# Substitutions in a minibinder against a bacterial VOC family protein

The target, a bacterial VOC family protein: MTQLSAYLHFNGNCREAMIFYKECLGGELQLQVIGETPMADQMPSEMRDNILHSSLVKEGFSLLASDLMGEVRPIKGNTISLCLDCGSEKEINTYFANLSAGGEIEHPLKEEFWGAIYGEVTDRFGVKWLFNFDKNQQA

The starting design, a 90-residue minibinder: SKKKFKKKKARVKKQSFIFSFLNLISLAKYYNLGEELYKSAVEQTKFIIKEMNKSPPENIDYKKILKKLKKKFGKDGKFMLKFFEQLINQ

Backbone model:
Amino acid sequence: MTQLSAYLHFNGNCREAMIFYKECLGGELQLQVIGETPMADQMPSEMRDNILHSSLVKEGFSLLASDLMGEVRPIKGNTISLCLDCGSEKEINTYFANLSAGGEIEHPLKEEFWGAIYGEVTDRFGVKWLFNFDKNQQA
Amino acid sequence: SKKKFKKKKARVKKQSFIFSFLNLISLAKYYNLGEELYKSAVEQTKFIIKEMNKSPPENIDYKKILKKLKKKFGKDGKFMLKFFEQLINQ
């Protein structure tokens, strides 16, 4: 019933980020571009490529995002990570490789002594990701 | 399941419409695009949300809501009508 979604804020590069996430994770991407809205002509020209709202939807998750308006700038922190609890070894290997491109590997993807494959990445947009696949999980 | 995912997509679609309207209203306020435009956008958003809430997300007939919006607001609602129609056609 209640569902949680991540709403990400960017400072002009939301389009690039959300296209990257679709390439990394798959899913259905929708983007509403400010320059394609009825008010485009009434705004500064540099806002035309900014994202009013976007969504990436997949069976197991949804990511929402937009570009911050005006002079508001993002404050990146270290208190939130997005955790991908993957359904297969192939999936965790693929997602980890994809999301780490251009970013920083905080914890290499490897099998831990309790049987789970685990990793940590800060992607090239500064978003933090955790990856987990428990090979011993009960259905 | 495919049915569970279909319902999730419908829920996110409704949510995305709402966020798109709110973000557009915020833009109109921030760039001072006019009190009449702002008030009209707010009123049309209220109407659209009220209509969307009459059905579960998977059963929302967005084209029917667009017809009602056109009838209720006509030429005075041109801005939000155009935006809503664009969202439906994406």

The binder's first helix lies across the target's strands, from around V57 past H53 and L52 toward M69 in a loop. Its fourth helix meets target E36, T37, P38 and M39. Every structure and binding outcome here comes from computation, not measurement.

Each design adds binder substitutions to the best design so far and is compared with it. Only improvements carry forward.

## F5Q, Q86L and L87T

Q: Would the F5Q, Q86L and L87T variant bind less well than the starting design?

A: Yes, less well, by prediction. Binder F5 rests against target V57, K58 and E59, Q86 hydrogen-bonds to the target's E36 backbone, and L87 touches target Q32. The variant cannot be placed reliably, but losing two hydrophobic side chains and a hydrogen bond could loosen both helices.

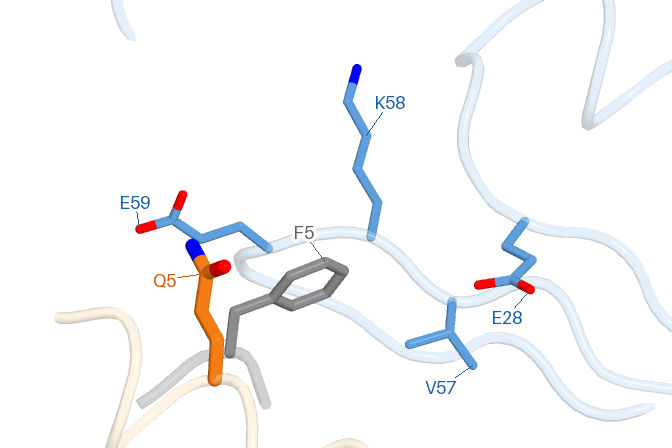
F5Q beside target E28, V57, K58 and E59, with the old side chain gray, the new one orange and the target blue. Dashes in these pictures mark polar contacts in a single prediction; the discussion ignores those that don't recur across predictions.

## L24K, F83Y and Q90Y

Q: Do L24K, F83Y and Q90Y improve binding?

A: No, predicted binding is far worse. Binder L24 and F83 cover a largely greasy target patch of T37, P38, M39 and L52, while Q90 only grazes the target. The new arrangement is uncertain, but a charge and a hydroxyl plausibly suit that patch poorly.

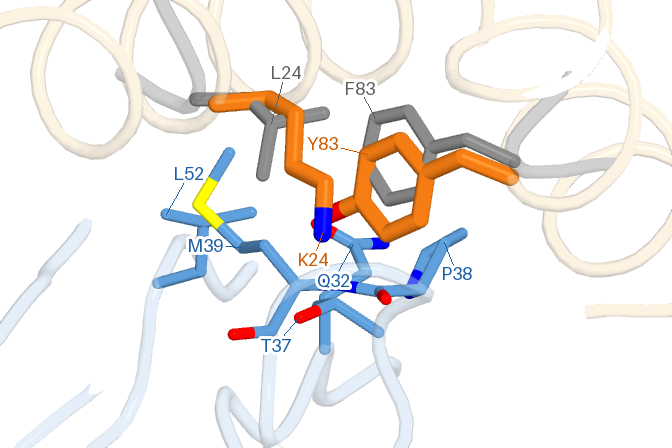
F83Y and L24K, overlaid on the earlier pose, near target P38, M39 and L52.

## F79Q and K82R

Q: Is binding impaired by F79Q and K82R?

A: No, it is predicted to be preserved. In the fourth helix, Q79 keeps the old contact with target P38 but loses M39, and R82 drifts off P38. These contacts appear dispensable.

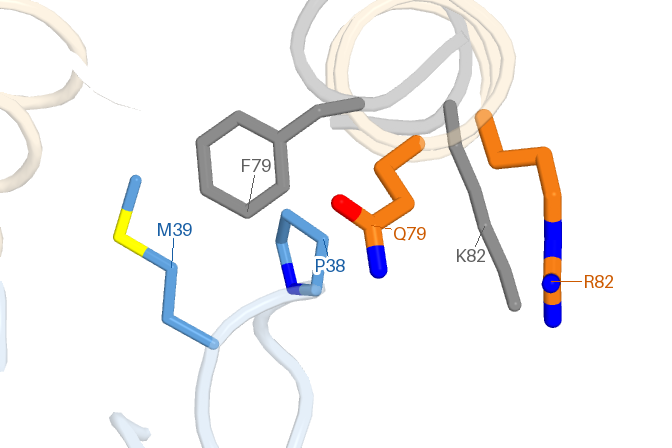
F79Q and K82R beside target P38 and M39.

## F5I, K9Q and L24D

Q: If built, would the F5I, K9Q and L24D variant beat the best design so far?

A: Probably not; it is predicted to fall far short, with no dependable pose. It removes binder F5's ring and K9's salt bridge to target E28. It also puts a charge where L24 meets target M39 and L52, again a likely liability.

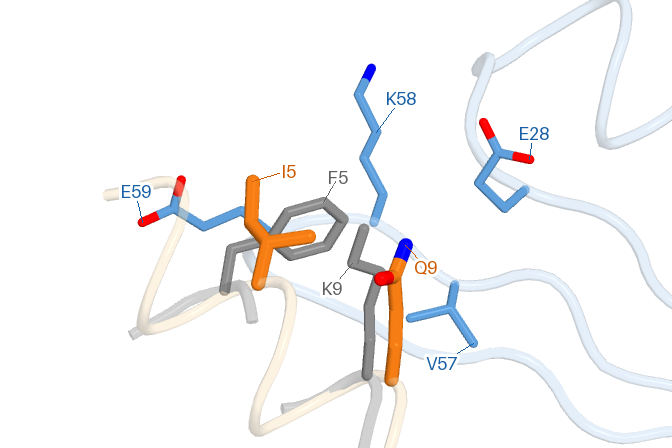
F5I and K9Q near target E28, V57, K58 and E59.

## Y30M, L33Y and Q90R

Q: Up, down or flat: binding after Y30M, L33Y and Q90R?

A: Flat, as modelled. Binder position 30 shifts from target G70 to M69, and Y33 keeps leucine's contacts with target M39 and Q42. The terminal R90 gains a salt bridge to target E36, but binder L24 and S26 lose contacts, perhaps offsetting it.

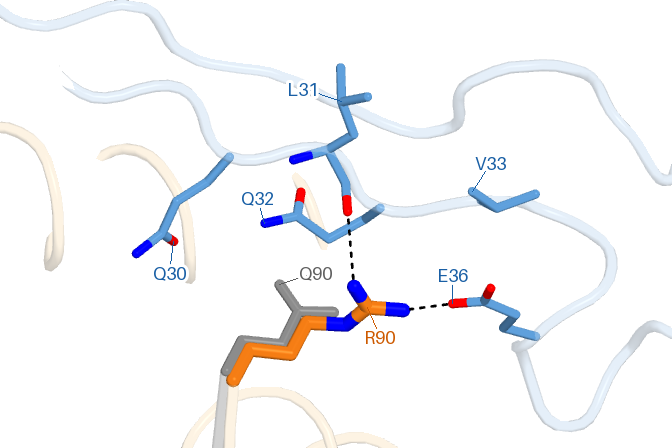
Q90R near target Q30, Q32 and E36.

## S20E, L24Y and L27A

Q: Should S20E, L24Y and L27A go into affinity maturation?

A: No; they are predicted to undermine binding, and the pose becomes uncertain. Binder S20 hydrogen-bonds to target Q32, L24 touches target M39 and L52, and L27 nestles among target I34, M39, M43 and M69. Alanine may leave a hollow there, though any of the three could be responsible.

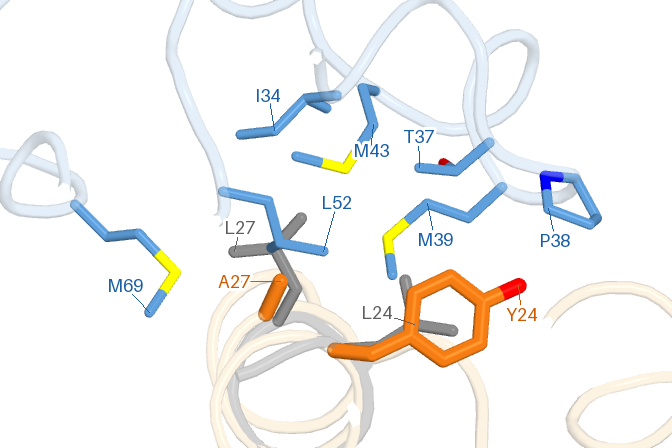
L24Y and L27A among target I34, M39, M43, L52 and M69.

## K8Q and S26D

Q: Would the K8Q and S26D variant bind less well than the best design so far?

A: No, it is predicted to bind better, and both carry forward. Like lysine, binder Q8 hydrogen-bonds to the target's K58 and F61 backbone, and it now leans on target V57. D26 keeps serine's contact with target M69. Glutamine may fit this strand-and-loop edge better, but its share is not isolated.

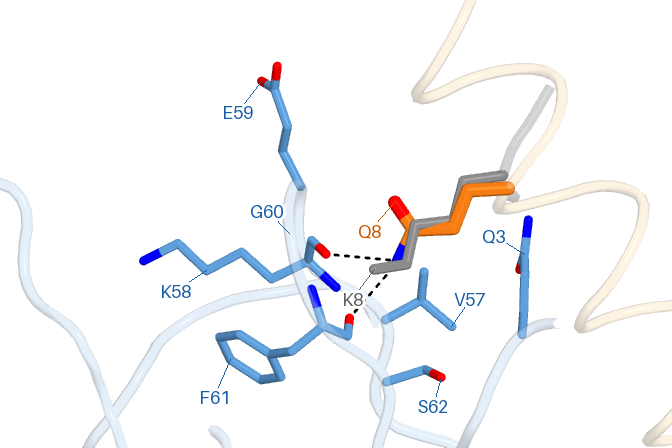
K8Q beside target V57, K58, E59 and F61.

## N23Y and Q86Y

Q: Do N23Y and Q86Y improve binding?

A: No, they make predicted binding worse. Binder N23 gives up hydrogen bonds to target Y7 and the L52 backbone, and the tyrosine reaches target S66, D67 and M69. Y86 adds contacts with target Q32 and V33. However, binder L24 and L27 lose touch with target L52, suggesting that added bulk disturbs the central fit.

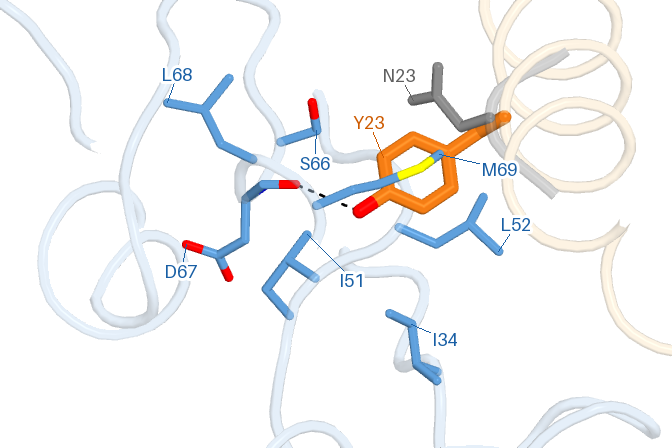
N23Y near target L52, S66, D67 and M69.

## R11K, F83A and Q90L

Q: Is binding impaired by R11K, F83A and Q90L?

A: Yes, the prediction is that it suffers. Binder K11 hydrogen-bonds to target Q3, which arginine touched, and L90 trades a bond to the target's L31 backbone for contact with Q32. The likeliest cost is A83, too short to cover target T37, P38 and L52.

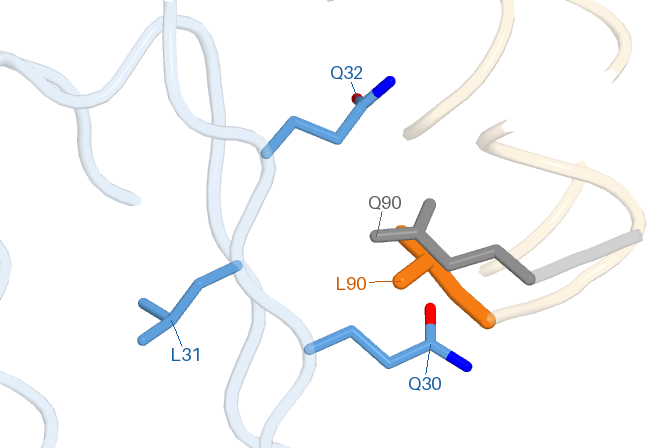
Q90L beside target Q30, L31 and Q32.

## F5Y and N23Y

Q: If built, would the F5Y and N23Y variant beat the best design so far?

A: Probably not; it is expected to fall short. Binder Y5 keeps its neighbours and adds a hydrogen bond to the target's V57 backbone. Y23 again forfeits the bonds to target Y7 and L52, making it the common suspect.

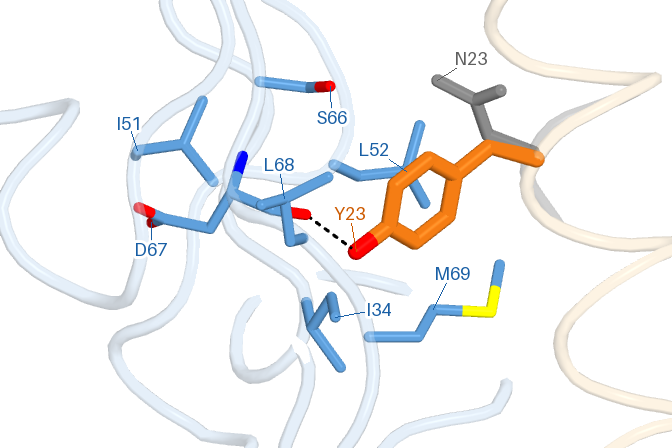
N23Y near target I34, L52, D67 and M69.

## Q15E, F19H and L24F

Q: Up, down or flat: binding after Q15E, F19H and L24F?

A: Up, by prediction, and all three carry forward. Binder position 15 goes from glancing contact to nothing steady. H19 stays against target Y7 and H53 but leaves L64, and F24 holds target M39 rather than both M39 and L52. An aromatic ring can pair well with methionine, but the contacts do not explain the gain.

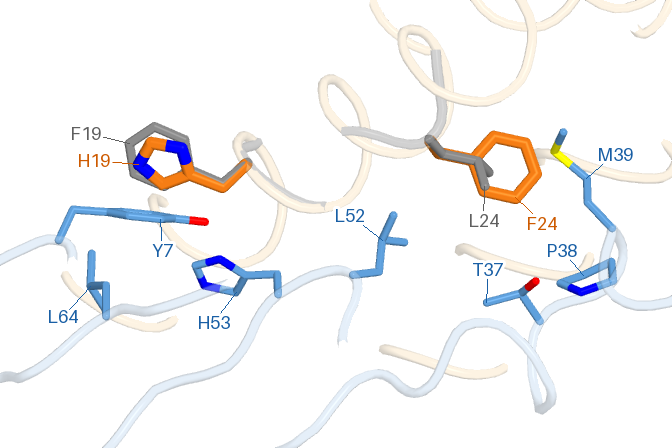
F19H and L24F near target Y7, M39, L52 and H53.

## Q8I, N23R and F83M

Q: Should Q8I, N23R and F83M go into affinity maturation?

A: No; predicted binding drops sharply. Binder I8 has no polar side chain to bond with the target's K58, G60 and F61 backbone, a plausible cost. R23 keeps the bond to target L52 and adds one to D67, while M83 loses target T37.

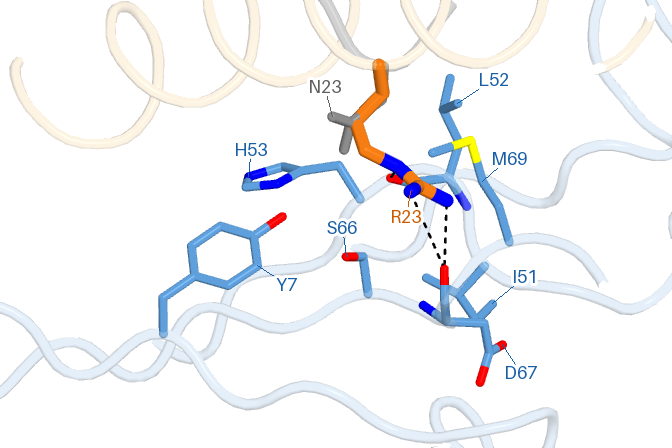
N23R near target Y7, L52 and D67.

## D26K, Y30L and F79L

Q: Would the D26K, Y30L and F79L variant bind less well than the best design so far?

A: No, about as well, as computed. Binder position 26 touches target M69 with either charge, suggesting that charge matters little there. L30 moves from target G70 to M69, and L79 keeps target P38 but loses M39.

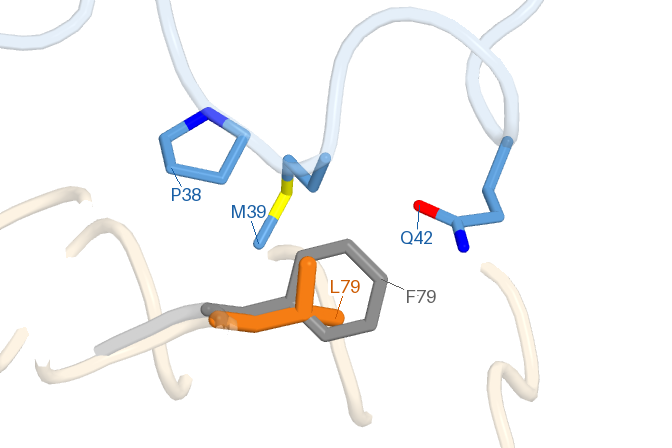
F79L near target P38, M39 and Q42.

## S20T and F79L

Q: Do S20T and F79L improve binding?

A: Yes, by prediction, and both carry forward. Binder T20 exchanges a hydrogen bond to target Q32 for contact with L52, and N23 regains its bond to target Y7. L79 adds target Q42 to P38 and M39. Since F79L just appeared in a neutral design, threonine's extra methyl is the likelier, though unproven, contributor.

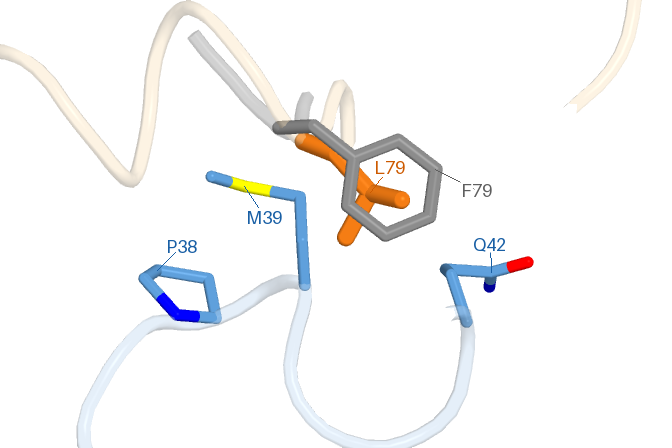
F79L beside target P38, M39 and Q42.

## S16Q, D26I and L79F

Q: Is binding impaired by S16Q, D26I and L79F?

A: Yes, severely, in the prediction. Binder position 16 switches its hydrogen bond from target H53 to Q30, I26 leaves target M69, and F79 touches only target P38. Earlier best designs accommodate F79, so suspicion falls more on the other two.

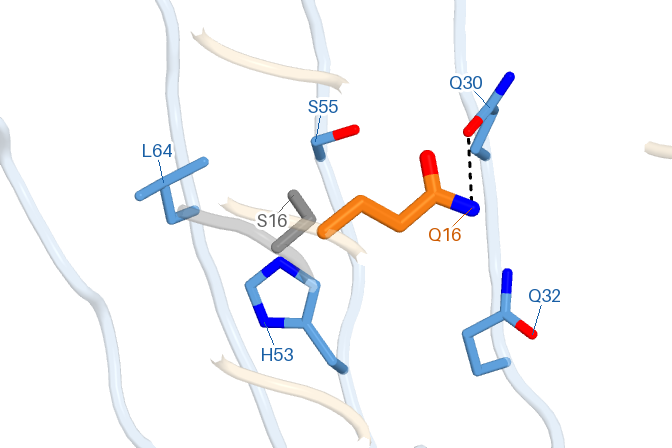
S16Q near target Q30, Q32 and H53.

## F5W, T20H and L33M

Q: If built, would the F5W, T20H and L33M variant beat the best design so far?

A: Probably not; its predicted binding is weaker. Binder W5 and M33 keep their predecessors' partners. H20 leaves target L52 for Q32 and H53, hinting that this central position prefers something small.

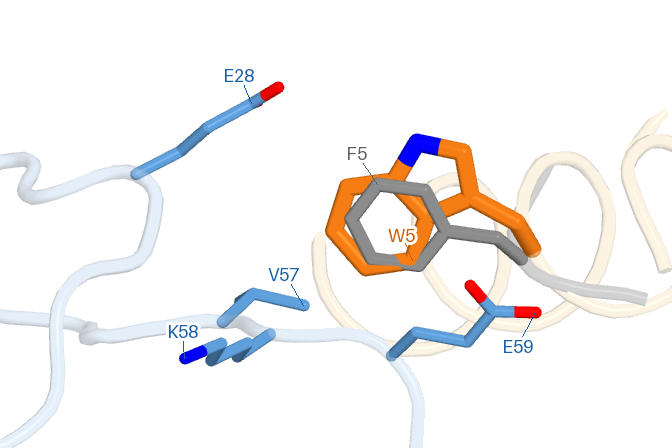
F5W beside target V57, K58 and E59.

## F5Y and F83L

Q: Up, down or flat: binding after F5Y and F83L?

A: Flat, as modelled. Binder Y5 again bonds to the target's V57 backbone, and its apparent tolerance strengthens the earlier case against N23Y. L83 loses target M39 and L52 but still covers T37 and P38, which may suffice.

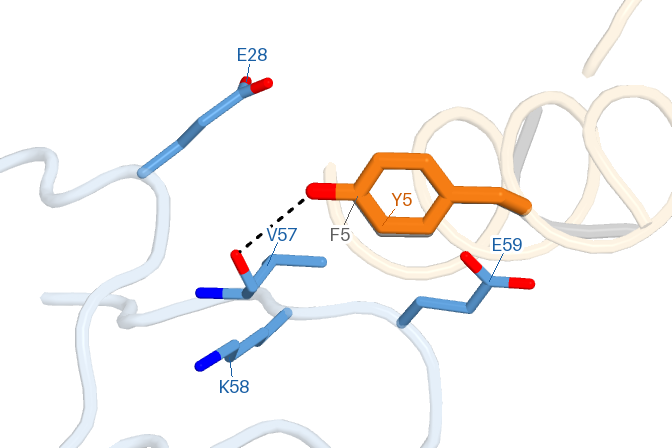
F5Y beside target V57, K58 and E59.

## H19M, F24L and L33A

Q: Should H19M, F24L and L33A go into affinity maturation?

A: No; they are expected to weaken binding. Binder M19 keeps target Y7 and H53, L24 adds target T37 and P38, and A33 trades target M43 for M39. Meanwhile, binder T20, Y30 and L79 lose contacts. The rings at 19 and 24 may fit better, but neither is tested alone.

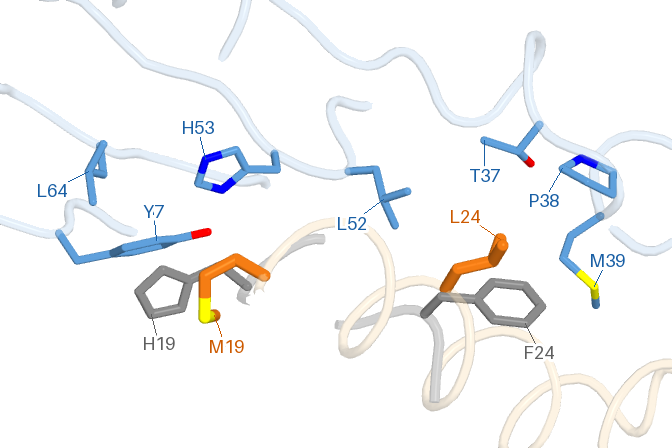
F24L and H19M near target Y7, M39, L52 and H53.

## F17M, I25V and E36K

Q: Would the F17M, I25V and E36K variant bind less well than the best design so far?

A: No, it is predicted to bind better, and all three are kept. None of these binder positions steadily touches the target before or after. Elsewhere, binder E15 gains a hydrogen bond to target S5 and contact with L64, and binder L37 reaches target Q42. The effect is presumably indirect, perhaps through how the helices settle.

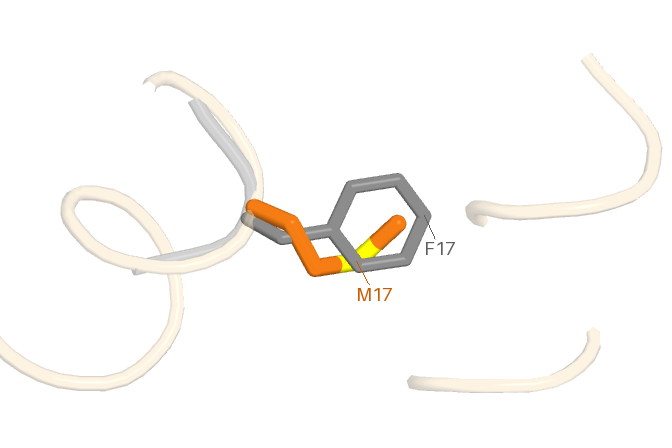
F17M, with no target residue close enough to be drawn.

## What this target wants from a binder

The overall best design is: SKKKFKKQKARVKKESMIHTFLNFVDLAKYYNLGEKLYKSAVEQTKFIIKEMNKSPPENIDYKKILKKLKKKFGKDGKLMLKFFEQLINQ

It carries K8Q, Q15E, F17M, F19H, S20T, L24F, I25V, S26D, E36K and F79L, and is predicted to bind far better than the start, with a confidently modelled interface.

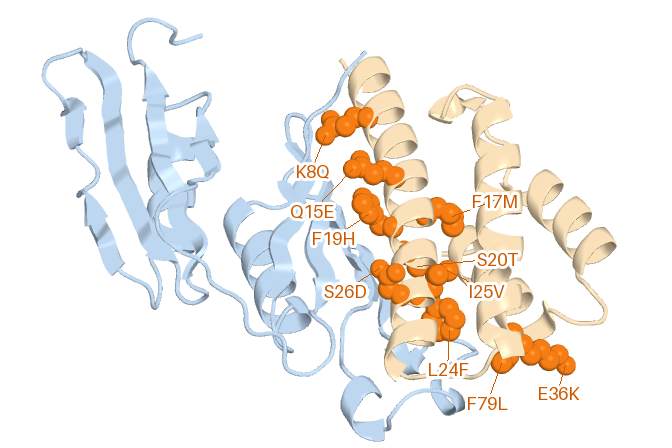
The final complex, target pale blue and binder pale orange, with side chains that differ from the start as orange spheres.

Along the target's strands, the predictions favor phenylalanine or tyrosine at binder position 5 and glutamine at 8 to bond with the target backbone. They also favor compact polar side chains in the centre: binder S16 and H19 at target H53, T20 at target L52, and N23 bonding to target Y7 and L52.

Over the target's greasy patch of P38, M39, M43, L52 and M69, they favor hydrophobic cover from binder F24, L27 and phenylalanine or leucine at 83. Binder positions 30, 79, 82 and 90 seem more forgiving.

They argue against charge at binder position 24, bulk at 16, 20 or 23, isoleucine at 8 and alanine at 27 or 83. Because substitutions come in groups, these preferences remain inferences.